# Shaping an antibody against a CopG domain protein

We start with an antibody Fv whose heavy and light chains sit across a largely helical face of its target, a ribbon-helix-helix CopG domain-containing protein from Alphaproteobacteria. Every structure and binding effect here comes from calculation, not experiment.

The target: MVSEKRLSKLQVLITETELATIDDWRFANRADSRSSAVRELIALGLKLAESSPEQADQVLTSLRKLSS

The starting design: VH: QVQLLESGGKLVKPGGSLRLSCAASGFTFSQHGMIWIRQAPGKGLEWISYISFVIYKSIYADSLMGRFTISRDNAKNSLYLQMNSLRTEDTAVYYCARGNFYSPNSEDYNLVTDHWGQGTLVTVSS VL: DIVMTQSPLSLPVTPGEPASISCRSSQSLLDEDGDTYLEWYLQKPGQSPQLLIYLGSYRFSGVPDRFSGSGSGTDFTLKISRVEAEDAGVYYCMQELNGTITFGGGTKVEIK

Folding the sequences together gives this model.
Amino acid sequence: MVSEKRLSKLQVLITETELATIDDWRFANRADSRSSAVRELIALGLKLAESSPEQADQVLTSLRKLSS
Amino acid sequence: QVQLLESGGKLVKPGGSLRLSCAASGFTFSQHGMIWIRQAPGKGLEWISYISFVIYKSIYADSLMGRFTISRDNAKNSLYLQMNSLRTEDTAVYYCARGNFYSPNSEDYNLVTDHWGQGTLVTVSS
Amino acid sequence: DIVMTQSPLSLPVTPGEPASISCRSSQSLLDEDGDTYLEWYLQKPGQSPQLLIYLGSYRFSGVPDRFSGSGSGTDFTLKISRVEAEDAGVYYCMQELNGTITFGGGTKVEIK
Repeated sequence: MVSEKRLSKLQVLITETELATIDDWRFANRADSRSSAVRELIALGLKLAESSPEQADQVLTSLRKLSS
Repeated sequence: QVQLLESGGKLVKPGGSLRLSCAASGFTFSQHGMIWIRQAPGKGLEWISYISFVIYKSIYADSLMGRFTISRDNAKNSLYLQMNSLRTEDTAVYYCARGNFYSPNSEDYNLVTDHWGQGTLVTVSS
Repeated sequence: DIVMTQSPLSLPVTPGEPASISCRSSQSLLDEDGDTYLEWYLQKPGQSPQLLIYLGSYRFSGVPDRFSGSGSGTDFTLKISRVEAEDAGVYYCMQELNGTITFGGGTKVEIK
């Protein structure tokens, strides 16, 4: 199996609270780094969207209501 | 003024069980991971467990072999440690500590145990 | 588990003199983001531990600037440039890489 090199950077603005939640998840799930934790969280979201689209829509609707 | 106060430490016989409590105040308890650490008399510090604030997942030091359970009650601002099948080597002062992914400049993010309680003594002896 | 080894076990120091405490980890504490998961704590006699240094080199709020941390992925040093009487106690290094926590065995600093 050949791994693809990580040559791209993604920048997002997040709050201190959001970063704290990512780091809490990193530690509790034994991720090797903040970057790997972020990649795993992205993969979880995409997997949810792929395998359970209706549930993903419900969660996304709920998240969008909280953001206001 | 963050305050953490452990309670429940006492003398117990080997094979027994004990539940420790930690009362938290002075901060938003539900926004912090929490930690148990112990120190045997005259010995160093040993981590016991961590409980997440995001997913309420718990992790433990491998050496505890499933005998201890961490839990929290955010409505009561309380952290707990259930200890079962106690052994004489479990004799220690037990501290609760606040996890904090502290970043004074948003440039460094790690799990930091920035505040510790005063400890509660558990003695396991016949 | 990542083993943390401290030296010396005991360090008598004359007030006003420098002190240096070593900590070594059994594997690198540096991750792909350049973060070093190493902390230093002081436990004064009869007290709970208090945080001094995080991420290998940053001083926690309220910690005097005579304390400094440095090191590479497996070898770390805590320095006190000019020891004062209130610095007496046991110093612990700690790693928090990948969801585990281990402490070094401690270094007892005694003021002569």

Numbering runs sequentially along each chain. Heavy Y50, S52, F53 and V54 surround target D24 with hydrogen bonds, while both chains pack against target F27. Light D31, E32 and D33 meet the target's S33 to S35 stretch. Each candidate is built on, and compared with, the best design so far, which we call the template.

## 1. Heavy F101R

Heavy F101R, in CDR-H3, is predicted to destabilize the complex. The phenylalanine lies against target A20, D23 and D24. Arginine packs nearby and forms a salt bridge with target D23, but also brings its positive charge close to target R34. That repulsion, along with the missing ring, may outweigh the new bridge.

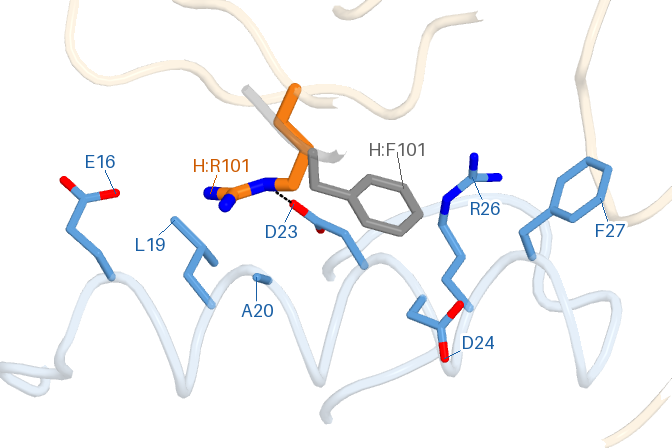
Heavy F101R, with the old side chain gray, the new one orange, and target residues including A20, D23 and D24 blue. The close-ups each come from a single predicted structure, whose polar contacts are dashed; some don't hold up in repeat predictions, and the text doesn't count them.

## 2. Light F60Y

Light F60Y, in CDR-L2, is predicted to stabilize the complex and becomes the template. Neither ring makes steady contact with the target. Elsewhere, heavy Y102 settles against target E16 and A20, so the added hydroxyl may act indirectly, though the contacts don't show how.

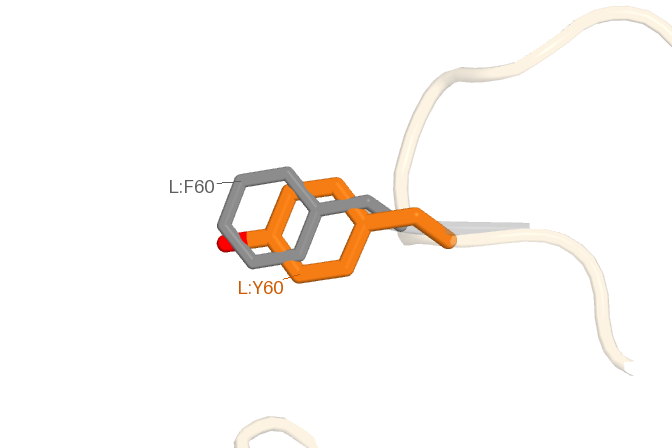
Light F60Y, with no target residue close enough to draw.

## 3. Light D33S

With light D33S, in CDR-L1, the prediction is a large destabilization. The aspartate rests on target S35 and hydrogen-bonds to both its backbone and side chain. With serine, the complex cannot be modelled reliably. Possibly a short, neutral side chain is a poor substitute for a carboxylate at the start of this target helix.

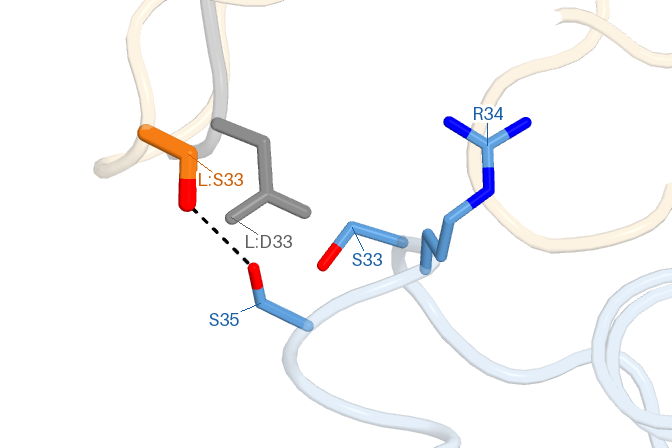
Light D33S beside target S33, R34 and S35.

## 4. Heavy Y102W

Heavy Y102W enlarges a CDR-H3 ring and is predicted to destabilize the complex. Tyrosine lies across target E16, T17 and A20, whereas tryptophan finds no lasting contact. The backbone hydrogen bond between heavy Y60 and target R30 also goes. The larger ring probably fits this helical surface less well.

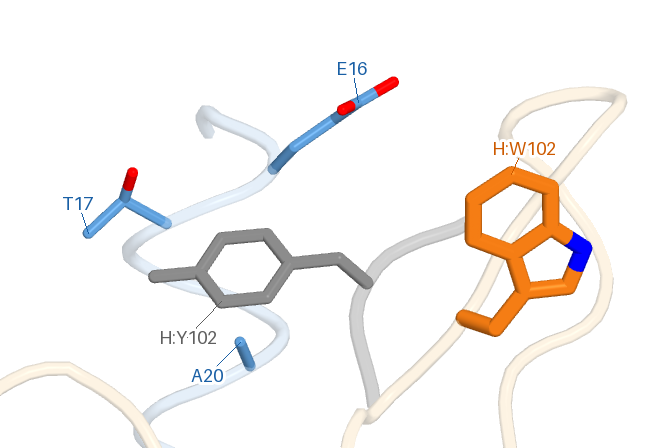
Heavy Y102W with target E16, T17 and A20.

## 5. Light E96Q

Light E96Q, in CDR-L3, leaves predicted stability about the same, so the template stands. The glutamate's salt bridge with target R26 becomes a hydrogen bond from glutamine. A neutral polar partner seems to serve that arginine about as well as a charged one.

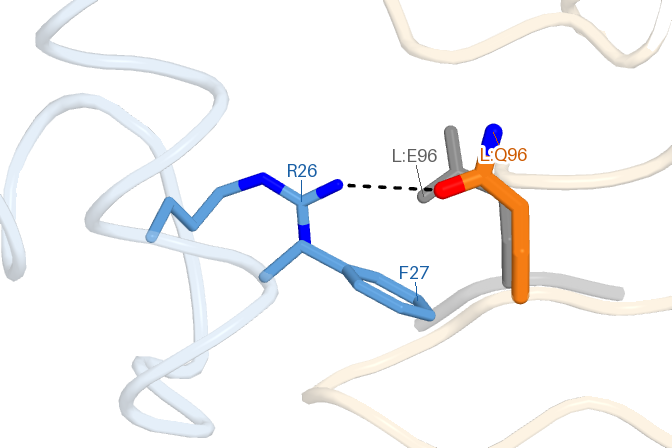
Light E96Q near target R26 and F27.

## 6. Light N98R

In the same loop, light N98R is predicted to stabilize the complex, and we carry it forward. Asparagine only grazes target R30, A31 and D32. Arginine rests against target D32 and forms a salt bridge with it. Its length and positive charge appear well matched to this acidic spot on the target's loop.

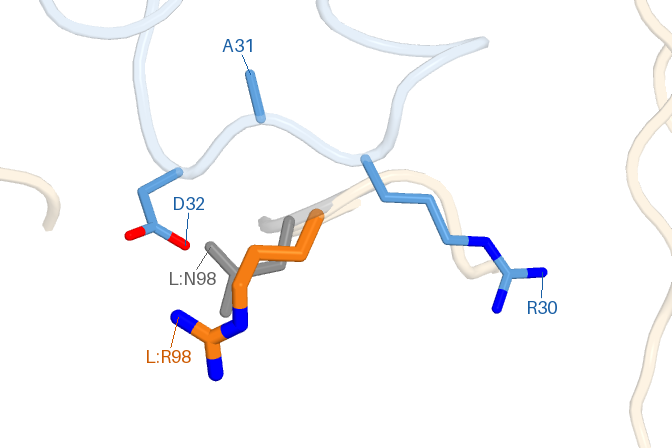
Light N98R with target R30, A31 and D32.

## 7. Light G99I

Next door, light G99I is predicted to destabilize the complex severely. Glycine makes a backbone hydrogen bond with target R30; the isoleucine candidate yields no trustworthy arrangement to compare. A branched side chain may crowd the site, or prevent a backbone shape that glycine adopts easily.

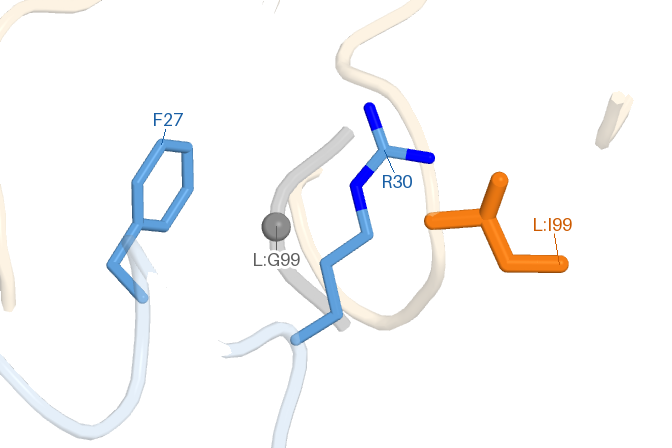
Light G99I laid onto the template's pose, beside target F27 and R30.

## 8. Heavy Y50V

For heavy Y50V, in CDR-H2, we get a large predicted destabilization. Tyrosine does two jobs, hydrogen-bonding to target D24 and packing against target F27. Valine keeps only the packing. Heavy S52 also loses its bond to target D24, heavy F53 leaves target T21, and light G99 releases target R30, suggesting that the disturbance spreads.

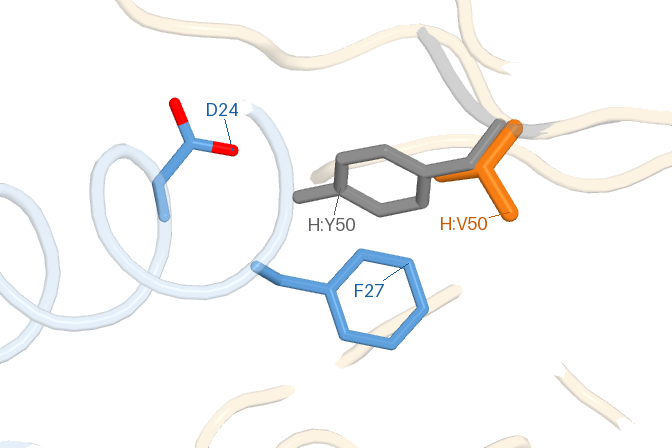
Heavy Y50V with target D24 and F27.

## 9. Heavy Y50I

Heavy Y50I is also predicted to destabilize the complex greatly. Isoleucine still touches target F27, but target D24 again loses its bonds from this position and heavy S52. Light D33 loses its bond to the backbone of target R34 too. Both candidates suggest that hydrophobic contact cannot replace tyrosine's reach and hydroxyl.

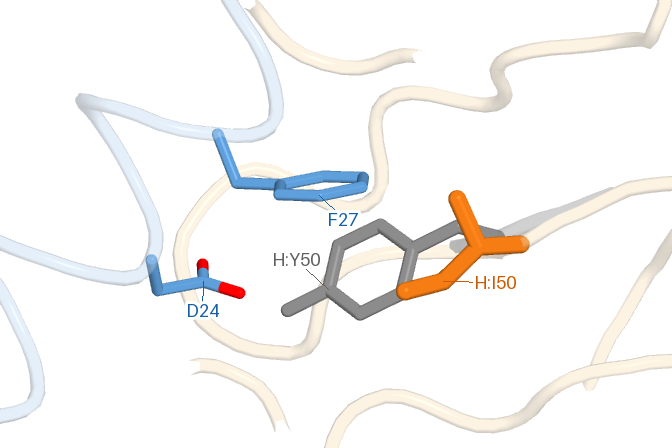
Heavy Y50I beside target D24 and F27.

## 10. Light G99E

Back in CDR-L3, light G99E is predicted to be strongly destabilizing. The model cannot place the partners with confidence, so the fate of glycine's backbone bond to target R30 is unknown. Glutamate could in principle pair with that arginine, yet it fares like isoleucine, which points toward a limit on space or backbone shape.

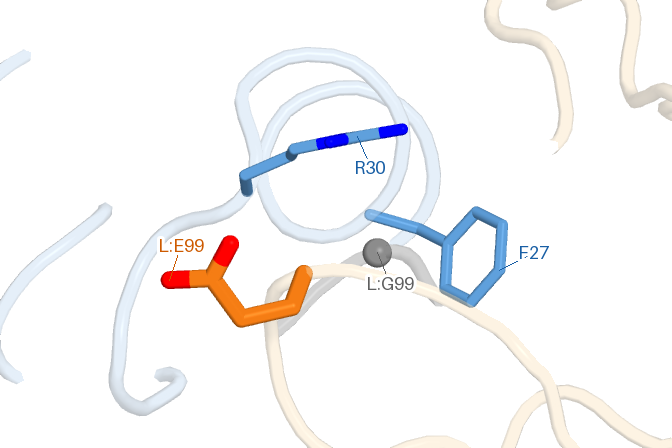
Light G99E laid onto the template's pose, near target F27 and R30.

## 11. Heavy Y109K

Heavy Y109K, in CDR-H3, is predicted to make little difference, and we keep the tyrosine. Its ring leans on target L19, while lysine instead makes a backbone hydrogen bond with target R26. Heavy F101 also gains contact with target F27. The gains and the loss may roughly cancel.

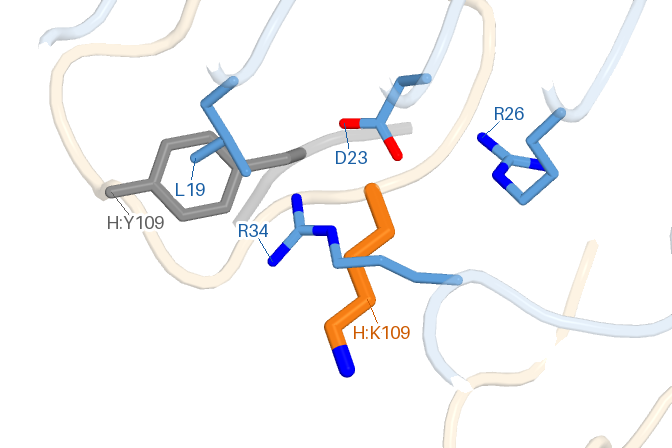
Heavy Y109K among target L19, D23, R26 and R34.

## 12. Heavy G99K

Heavy G99K, at the base of CDR-H3, is predicted to stabilize the complex and joins the template. Neither residue touches the target steadily, but other contacts shift. Heavy F101 trades target D23 and D24 for E16 and L19, heavy Y50 gains target A28, and heavy L111 leaves target F27. The benefit may come from reshaping the loop.

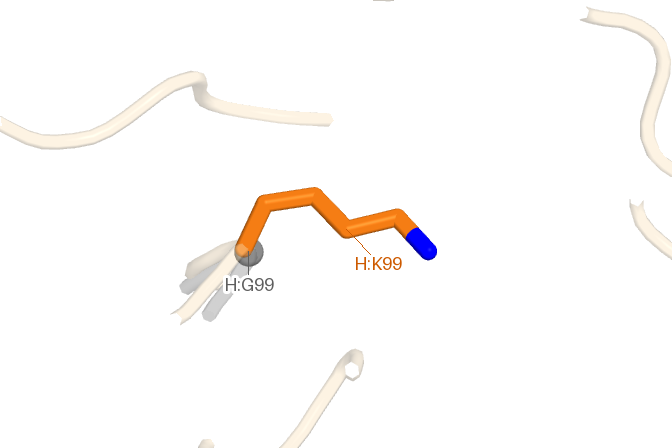
Heavy G99K, with no target residue near enough to show.

## 13. Light D33S

On this template, light D33S is again predicted to destabilize the complex, though less sharply. Serine keeps a hydrogen bond to target S35 but lacks aspartate's packing and its bonds to the backbone of target R34 and S35. Light E32 and heavy Y50 also lose contacts. New hydrogen bonds from heavy Y109 and N110 to target R34 apparently don't compensate.

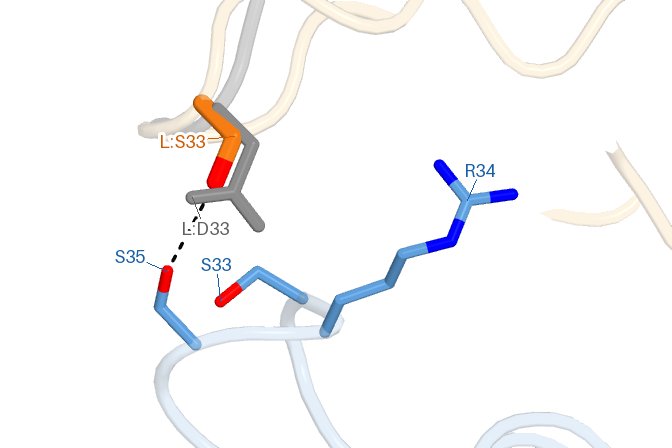
Light D33S with target S33, R34 and S35.

## 14. Light R98N

Light R98N restores the original CDR-L3 residue and is predicted to destabilize the complex. The packing and salt bridge with target D32 vanish, leaving asparagine just brushing that loop. Light D33 stops packing against target S35, and light G99 loses its bond to target R30. This reversal supports our earlier reading of the arginine.

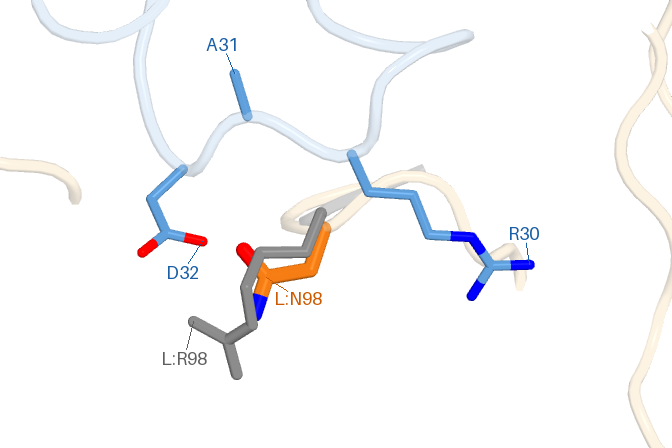
Light R98N beside target R30, A31 and D32.

## 15. Heavy N110R

Predicted stability holds about level with heavy N110R, in CDR-H3, so the template stays. Asparagine hardly reaches target D23, R26 and R34; arginine puts a like charge near the last of these. Light D35 loses its salt bridge with target R34, while heavy Y109 shifts toward target E16 and heavy F101 regains target D23, perhaps balancing the cost.

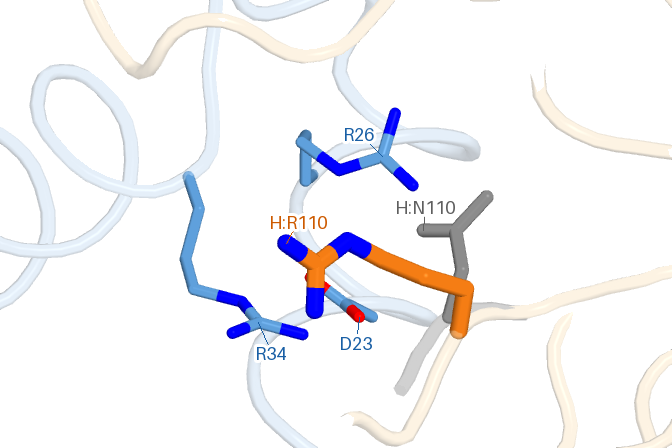
Heavy N110R near target D23, R26 and R34.

## 16. Heavy N110Q

Heavy N110Q is likewise predicted to be about neutral and is not kept. Glutamine only skims target R34, yet much the same rearrangement follows, including the loss of light D35's salt bridge. Those shifts therefore seem not to require an added charge, and the position looks fairly tolerant.

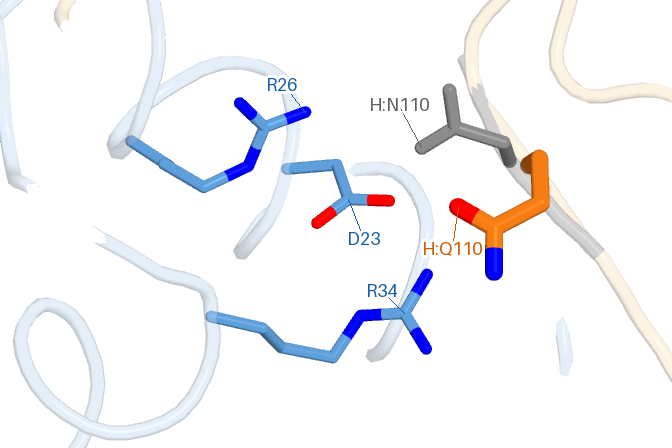
Heavy N110Q with target D23, R26 and R34.

## What this target wants

The best design is light F60Y + light N98R + heavy G99K. It is predicted to form a far more stable complex than the starting design, with moderate confidence in the modelled interface.

Its sequence: VH: QVQLLESGGKLVKPGGSLRLSCAASGFTFSQHGMIWIRQAPGKGLEWISYISFVIYKSIYADSLMGRFTISRDNAKNSLYLQMNSLRTEDTAVYYCARKNFYSPNSEDYNLVTDHWGQGTLVTVSS VL: DIVMTQSPLSLPVTPGEPASISCRSSQSLLDEDGDTYLEWYLQKPGQSPQLLIYLGSYRYSGVPDRFSGSGSGTDFTLKISRVEAEDAGVYYCMQELRGTITFGGGTKVEIK

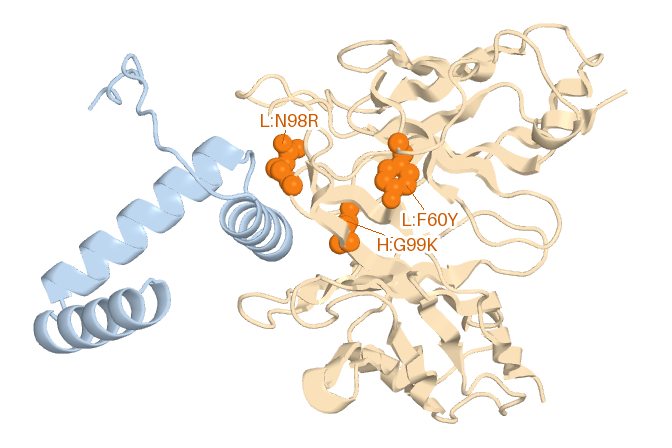
The whole final complex, target pale blue and binder pale orange, with light F60Y + light N98R + heavy G99K as orange spheres.

The predictions favor tyrosine at heavy 50, where it serves both target D24 and F27, and aspartate at light 33, against the backbone of target R34 and S35. At the target's loop, they favor arginine at light 98 to pair with D32, and glycine at light 99 beside R30. Heavy F101 and Y102 supply rings that suit the helical face, while light Y60 and heavy K99 seem to help indirectly. Light 96, heavy 109 and heavy 110 tolerate the swaps tried.

The same predictions argue against aliphatic replacements at heavy 50, serine at light 33, bulk at light 99, arginine at heavy 101 and tryptophan at heavy 102. Overall, they favor keeping the hydrogen bonds to target D24, R30 and S35 intact, and placing a new charge where it can reach a partner without giving up useful packing.